The target is the bacterial tRNA threonylcarbamoyladenosine biosynthesis protein TsaE: MDQSSETRSPQQTVETARAFAASIRPGDVIALSGPLGAGKTLFARGVIAALQGGLDTFQGSPTFALVQEYLTAAFPVYHFDFYRIRNARELFDIGWDEYCSGRAVCIVEWAERFPEVLPGHTRWVTFEITGDELRVIRFSQPGQRGL

The starting design is a 90-residue helical minibinder: SRRRELERKLIKMDREGASLEDIRELAKEVEEVFSEEDRKFLESVIEWMGDPGLFAKLLNEVLELGDMSVAKAYEEAHKKDPERFKYSNS

Modelled complex:
Amino acid sequence: MDQSSETRSPQQTVETARAFAASIRPGDVIALSGPLGAGKTLFARGVIAALQGGLDTFQGSPTFALVQEYLTAAFPVYHFDFYRIRNARELFDIGWDEYCSGRAVCIVEWAERFPEVLPGHTRWVTFEITGDELRVIRFSQPGQRGL
Amino acid sequence: SRRRELERKLIKMDREGASLEDIRELAKEVEEVFSEEDRKFLESVIEWMGDPGLFAKLLNEVLELGDMSVAKAYEEAHKKDPERFKYSNS
Repeated sequence: MDQSSETRSPQQTVETARAFAASIRPGDVIALSGPLGAGKTLFARGVIAALQGGLDTFQGSPTFALVQEYLTAAFPVYHFDFYRIRNARELFDIGWDEYCSGRAVCIVEWAERFPEVLPGHTRWVTFEITGDELRVIRFSQPGQRGL
Repeated sequence: SRRRELERKLIKMDREGASLEDIRELAKEVEEVFSEEDRKFLESVIEWMGDPGLFAKLLNEVLELGDMSVAKAYEEAHKKDPERFKYSNS
């Protein structure tokens, strides 16, 4: 079931991320799509903190490192940023398919740049800028593209 | 606010591309938003990045997250493996 949330502040984006995190299961791939400044990184921070029991060890978007690992009690969490990726081969070279197999949870910023590398059960979260601090966040079902 | 104005400028620069003049204007706004200490640190990160779009992305992230930790993490990673942070200027 697709849902959407309207957020009117950064704090509401974080609250939305925490609520979303409650539904995350081992093996989920979460694709974050939207323009710069739409709240993707803040949302990722909120999700990761929630999965770590409220502990905030967020290291920012791994724009240069391409992937950052976070330890949780239940499963590893990998945060990816596809912004700098020029072709899908680069993702293969860093072991993308290996990171997102099994029980790990993968959170992917700029995922719309390479939708073909994402598994069919990918959960899309799509961000839209509708005003100064106004955003719309849309949540798609697994297997639907957040285009 | 000055933070929101800077954020709007960064969004525009990402959408439309950035010029040297855009970077000079951005540097002025960074001086007005950040402490001198944080500004000097950001300038050191800008120097090795060399890409206006990536710089705009980093600044937007710093503003969005409300702290300098991401920029500090990038600097530390760059010191450990500078070759990994080279990118094509195209």

The site centers on TsaE's glycine-rich loop, L36 to G39, and the following helix, which carries T41, L42 and R45. Alongside lie a second target loop, F58 to F64, and a patch formed by D81, Y83 and W110. The binder lays helix 4 across this surface, while its helix 1 reaches the target's acidic D132 and E133. All structures and binding effects described here are computed, not measured.

## Design 1: L65S

Here's what L65S does to this binder: it lowers predicted affinity. The leucine, on helix 4, rests against target T41, L42, R45 and F58, and its backbone hydrogen-bonds to R45. Serine is probably too small and polar to fill that space, though the variant has no reliable pose to inspect.

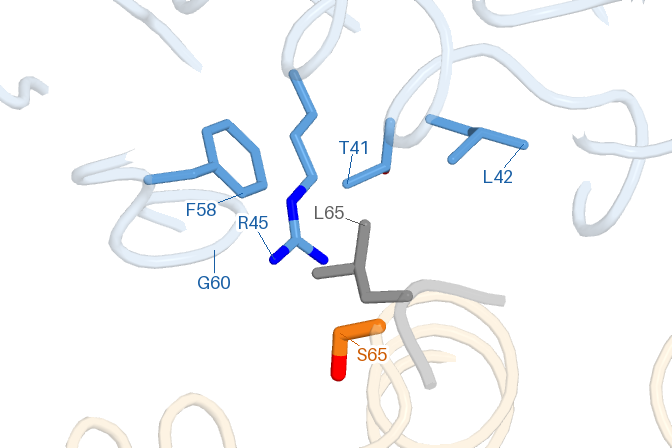
L65S near target T41, L42, R45 and F58, with the old side chain gray, the new one orange and target residues blue. Dashes in these pictures mark polar contacts in a single prediction; a bond that most other predictions lack is treated as absent in the text.

## Design 2: I11V+E61D+Y74F

The predicted effect of I11V+E61D+Y74F on binding, judged against the starting design, is a reduction. Binder I11 originally covers target G37 and I129, while binder E61 and Y74 hydrogen-bond to target S61 and T63, respectively. Each change trims a contacting side chain, but the new pose is uncertain and their effects cannot be separated.

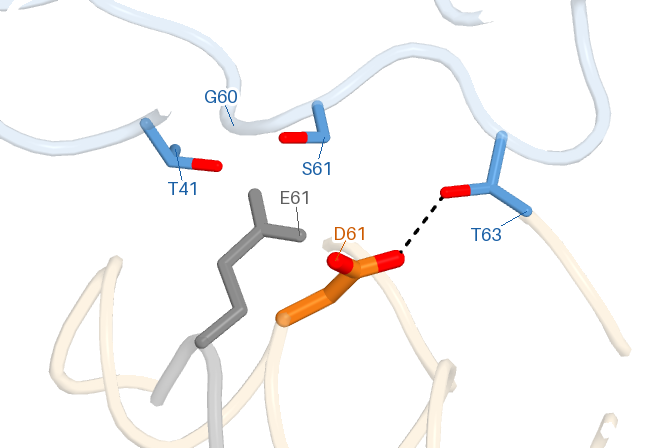
E61D beside target T41, G60, S61 and T63.

## Design 3: L10Y

Our model suggests that L10Y greatly hinders recognition of the target. This helix 1 leucine only grazes target L36, so its contacts hardly explain the loss. The larger ring may be difficult to accommodate, but the variant cannot be placed with confidence.

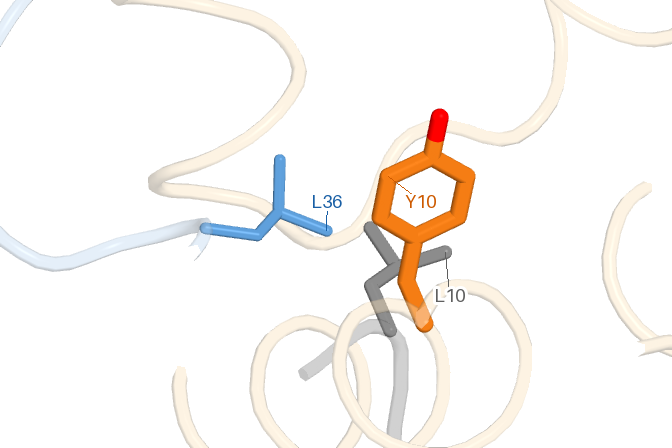
L10Y laid onto the earlier design's pose, near target L36.

## Design 4: E64Q+L65H+K86E

The E64Q+L65H+K86E variant is expected to bind more weakly than the starting design. Binder E64 lies against target G39 and L42 and hydrogen-bonds to the G39 backbone, whereas binder K86 has no lasting contact. No dependable pose emerges. Losing the charge at 64 or the leucine at 65 could each contribute.

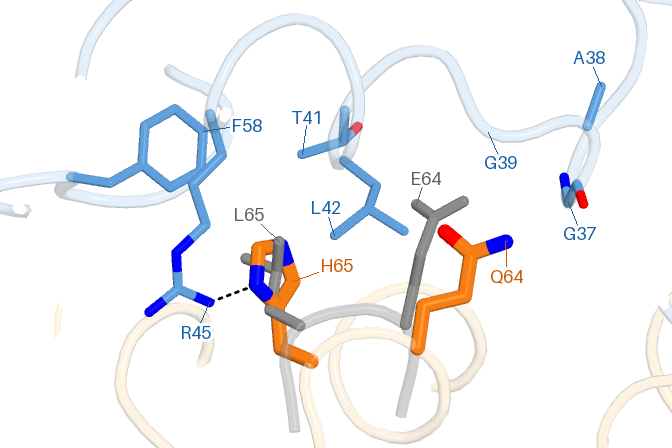
L65H and E64Q among target G39, T41, L42, R45 and F58.

## Design 5: E64L

E64L likely disfavors complex formation, according to the prediction. The new arrangement is unclear, but a leucine side chain cannot accept a hydrogen bond from target G39. Glycine-rich loops of this kind often cradle anions with their backbone amides, which may be why glutamate suits the spot.

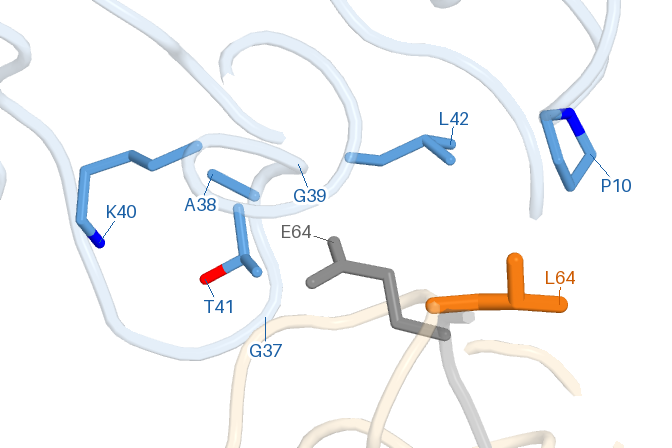
E64L beside the target stretch from G37 to L42.

## Design 6: K57N

Here's what K57N does: it sharply lowers predicted affinity. From helix 4, the lysine runs along target L36, T63, Y83 and W110, hydrogen-bonding to T63 and forming a salt bridge with D81. Asparagine has neither the reach nor the charge, a plausible reason why no convincing pose is found.

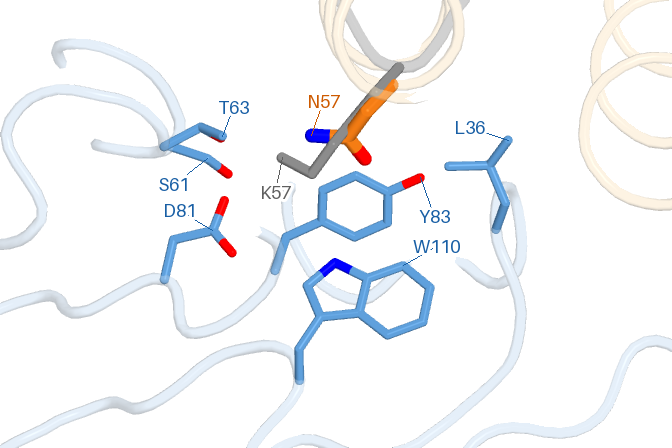
K57N amid target L36, T63, D81, Y83 and W110.

## Design 7: R24K

The computed effect of R24K on binding is a large improvement, making this the best design so far. Neither side chain at this helix 2 position contacts the target consistently. Elsewhere, binder R4 shifts its packing from target E133 to P10, and binder R8 moves its salt bridge from target D132 to E133 while leaning on D132. Binder E64 loses its hydrogen bond to target G39. These shifts do not clearly explain the gain.

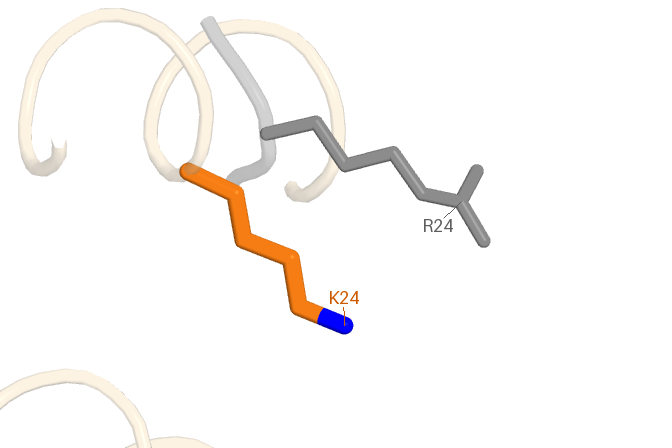
R24K, with no target residue near enough to be drawn.

## Design 8: E61H+L65N+K86W

Our model suggests that adding E61H+L65N+K86W to the R24K design severely hinders recognition. Beforehand, binder E61 hydrogen-bonds to both the side chain and backbone of target S61, binder L65 touches target F58, and binder K86 has no regular partner. The variant's placement is unreliable. The two helix 4 changes are the natural suspects, though neither is tested alone.

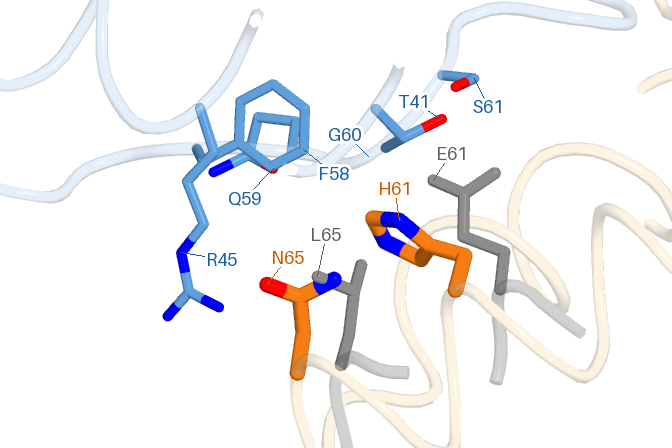
E61H and L65N laid onto the earlier design's pose, near target T41, R45, F58 and S61.

## Design 9: I23L+V70S+S88L

The I23L+V70S+S88L variant is expected to bind more strongly than the best design so far, and all three changes are carried forward with R24K. On helix 5, V70 only brushes target G60, whereas serine hydrogen-bonds to the backbone of target S61. On helix 6, S88 skims target R86, whereas leucine settles against target F64. Binder position 23 stays off the interface.

Binder E64 also gains a hydrogen bond to the target T41 backbone, while binder E61 loses packing against target S61 and nears the like charge of target D81. The new contacts plausibly help, but the credit belongs to the three changes together.

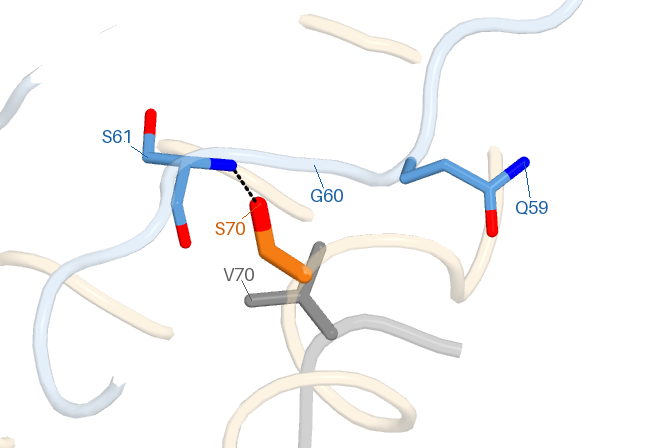
V70S next to target Q59, G60 and S61.

## Design 10: E7Q

E7Q is predicted to favor complex formation, and it is kept. The helix 1 glutamate has no persistent contact, while glutamine lightly touches target G37 and R135. Binder L88 gains packing against target R84, but binder Y74 loses its hydrogen bond to target T63, and binder W48 leaves target F64. Removing a negative charge from the helix facing the target's acidic loop may help, although the contacts do not establish that.

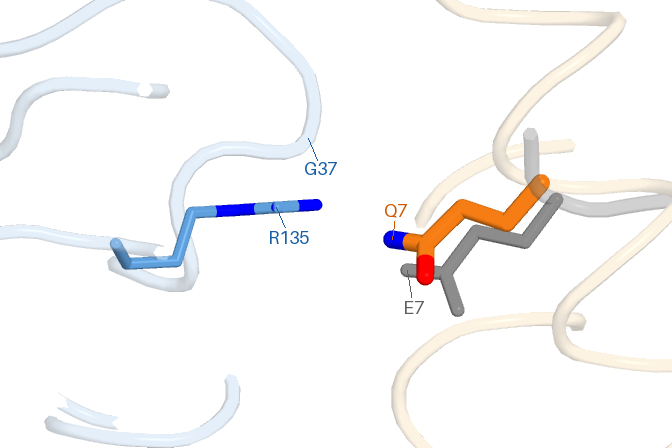
E7Q near target G37 and R135.

## Design 11: L65T

Here's what L65T does to the best design so far: it lowers modelled affinity. Leucine contacts target T41, L42 and F58 and makes a backbone hydrogen bond to R45, whereas threonine merely grazes R45. As with serine, a short polar side chain seems unable to cover this patch.

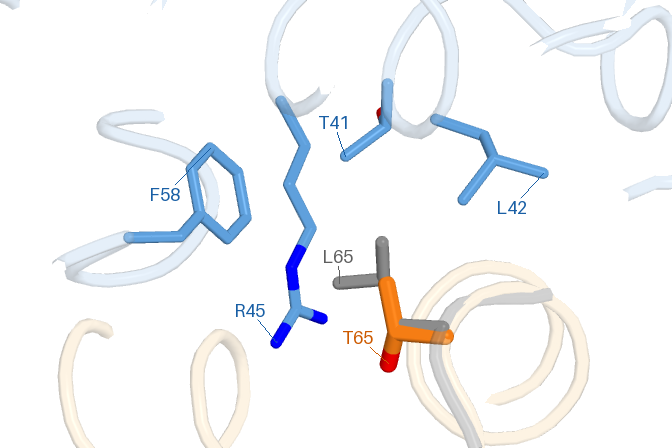
L65T facing target T41, L42, R45 and F58.

## Design 12: R8K

The predicted effect of R8K on binding is about neutral, so arginine stays. Both side chains lie against target D132, and the salt bridge simply moves from target E133 to D132. Either positive residue appears to suit this acidic loop.

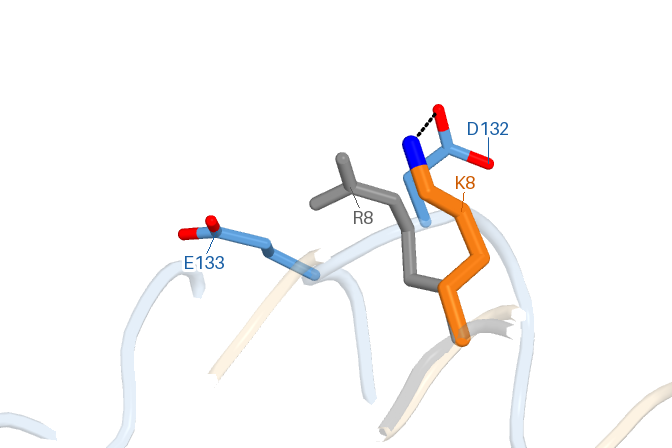
R8K beside target D132 and E133.

## Design 13: E64R

Our model suggests that E64R strongly hinders recognition. Glutamate hydrogen-bonds to the backbone of target T41 and L42, at the start of a helix, where negative charge is generally welcome. Arginine bonds to the backbone of target G37 instead and approaches the positive target R135. Binder R4 and E61 also lose packing against target P10 and T41, respectively. Together with E64L, this points to a preference for an anion here.

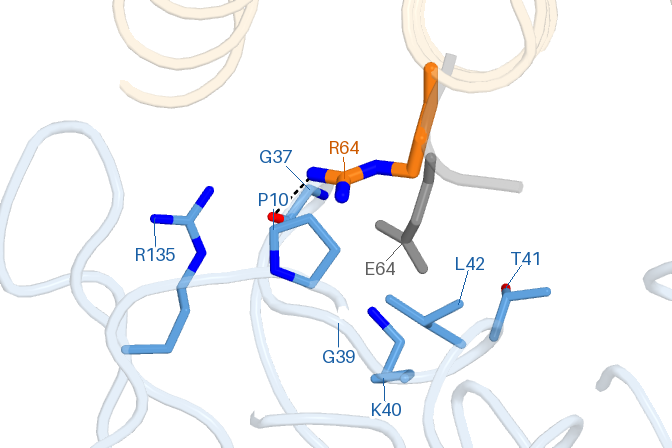
E64R among target G37, G39, T41, L42 and R135.

## Design 14: R4K+Q7D+L65I

The R4K+Q7D+L65I variant is expected to bind far more weakly than the best design so far. Lysine at 4 still touches target E133 but loses the salt bridge, along with the contact to target P10. Aspartate at 7 gives up glutamine's light contacts and restores a negative charge. Isoleucine at 65 keeps all of leucine's partners, so suspicion falls on helix 1, though no change is isolated.

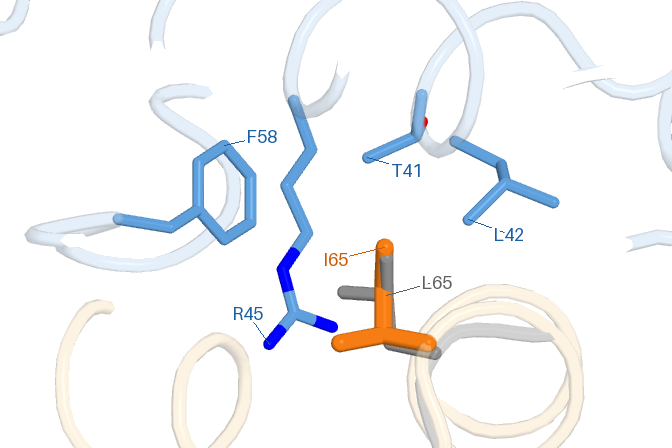
L65I facing target T41, L42, R45 and F58.

## Design 15: K57T

In the model, K57T likely disfavors complex formation. Threonine only just reaches target L36, T63 and Y83, and the D81 salt bridge, T63 hydrogen bond and W110 packing disappear. As with asparagine, the missing length and charge probably account for the loss.

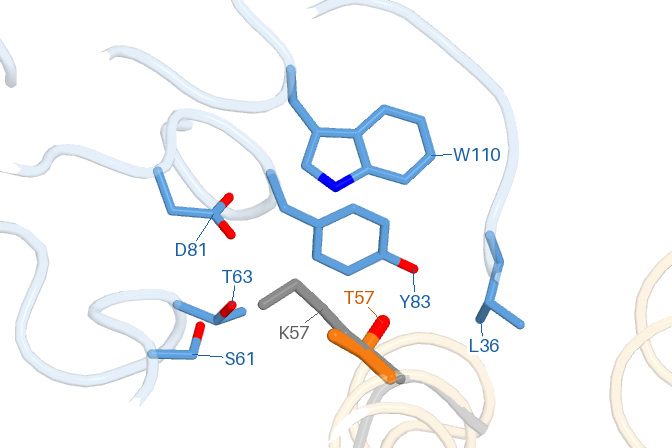
K57T amid target L36, T63, D81, Y83 and W110.

## Design 16: F85Q

Here's what F85Q does: it leaves predicted affinity about unchanged, and it is not adopted. The helix 6 phenylalanine sits against target F64, while glutamine finds no stable partner. Binder L88 also leaves F64. Two shifts may compensate: binder A73 meets target G60, and binder R84 is no longer close to the target's own R84.

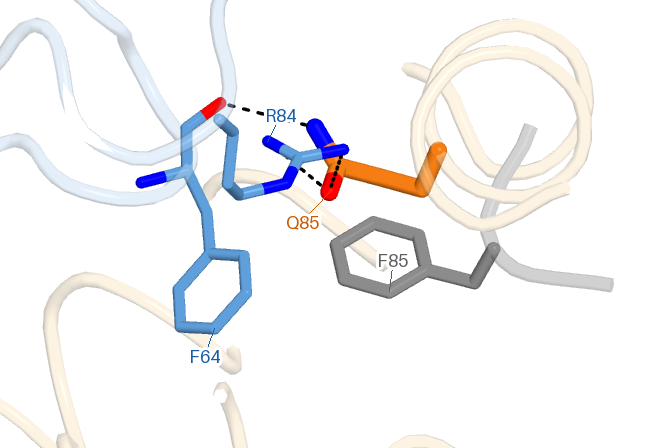
F85Q near target F64 and R84.

## Design 17: G53A

The computed effect of G53A on binding is roughly neutral, so glycine remains. On helix 4, its backbone hydrogen bond to target Y83 gives way to a faint contact from alanine. Binder W48 and M49 gain packing against target F64, and binder F85 replaces L88 against target R84, which may even out the exchange.

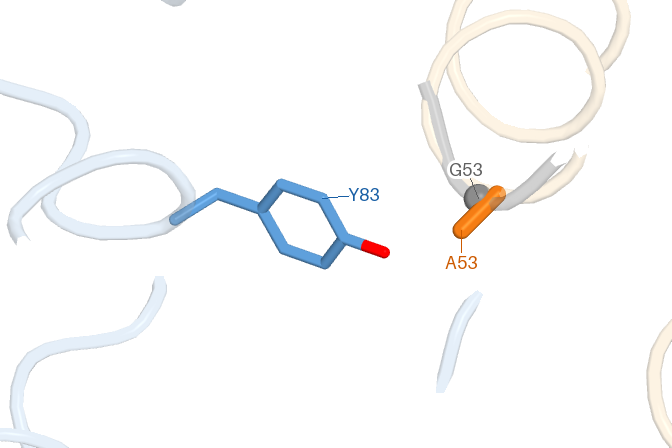
G53A beside target Y83.

## The resulting binder

The best design overall is design 10, carrying E7Q+I23L+R24K+V70S+S88L and predicted to bind far better than the start: SRRRELQRKLIKMDREGASLEDLKELAKEVEEVFSEEDRKFLESVIEWMGDPGLFAKLLNEVLELGDMSSAKAYEEAHKKDPERFKYLNS

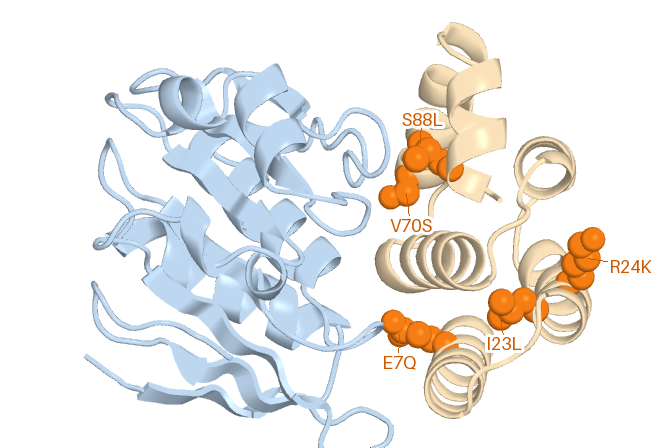
The whole final complex, with the target pale blue, the binder pale orange and side chains that differ from the start as orange spheres.

## What TsaE wants from a binder

The predictions favor an interface anchored on binder helix 4. Position 57 calls for a long, positive side chain reaching target D81, position 64 for a glutamate facing the backbone of target T41 and L42, and position 65 for a leucine-sized hydrophobe against target L42 and F58. Binder E61 hydrogen-bonds to target S61, though it is only changed in combination.

Around that core, the favored design offers R4 and a positive residue at 8 to the target's acidic loop, with glutamine rather than an acid at 7. It also has S70 bonding to the target S61 backbone and L88 against target F64, and it benefits from K24 for reasons the contacts leave open. Binder positions 53 and 85 tolerate the changes tried. The predictions argue against shortening K57, removing or reversing the charge at 64, making 65 small and polar, or putting tyrosine at 10.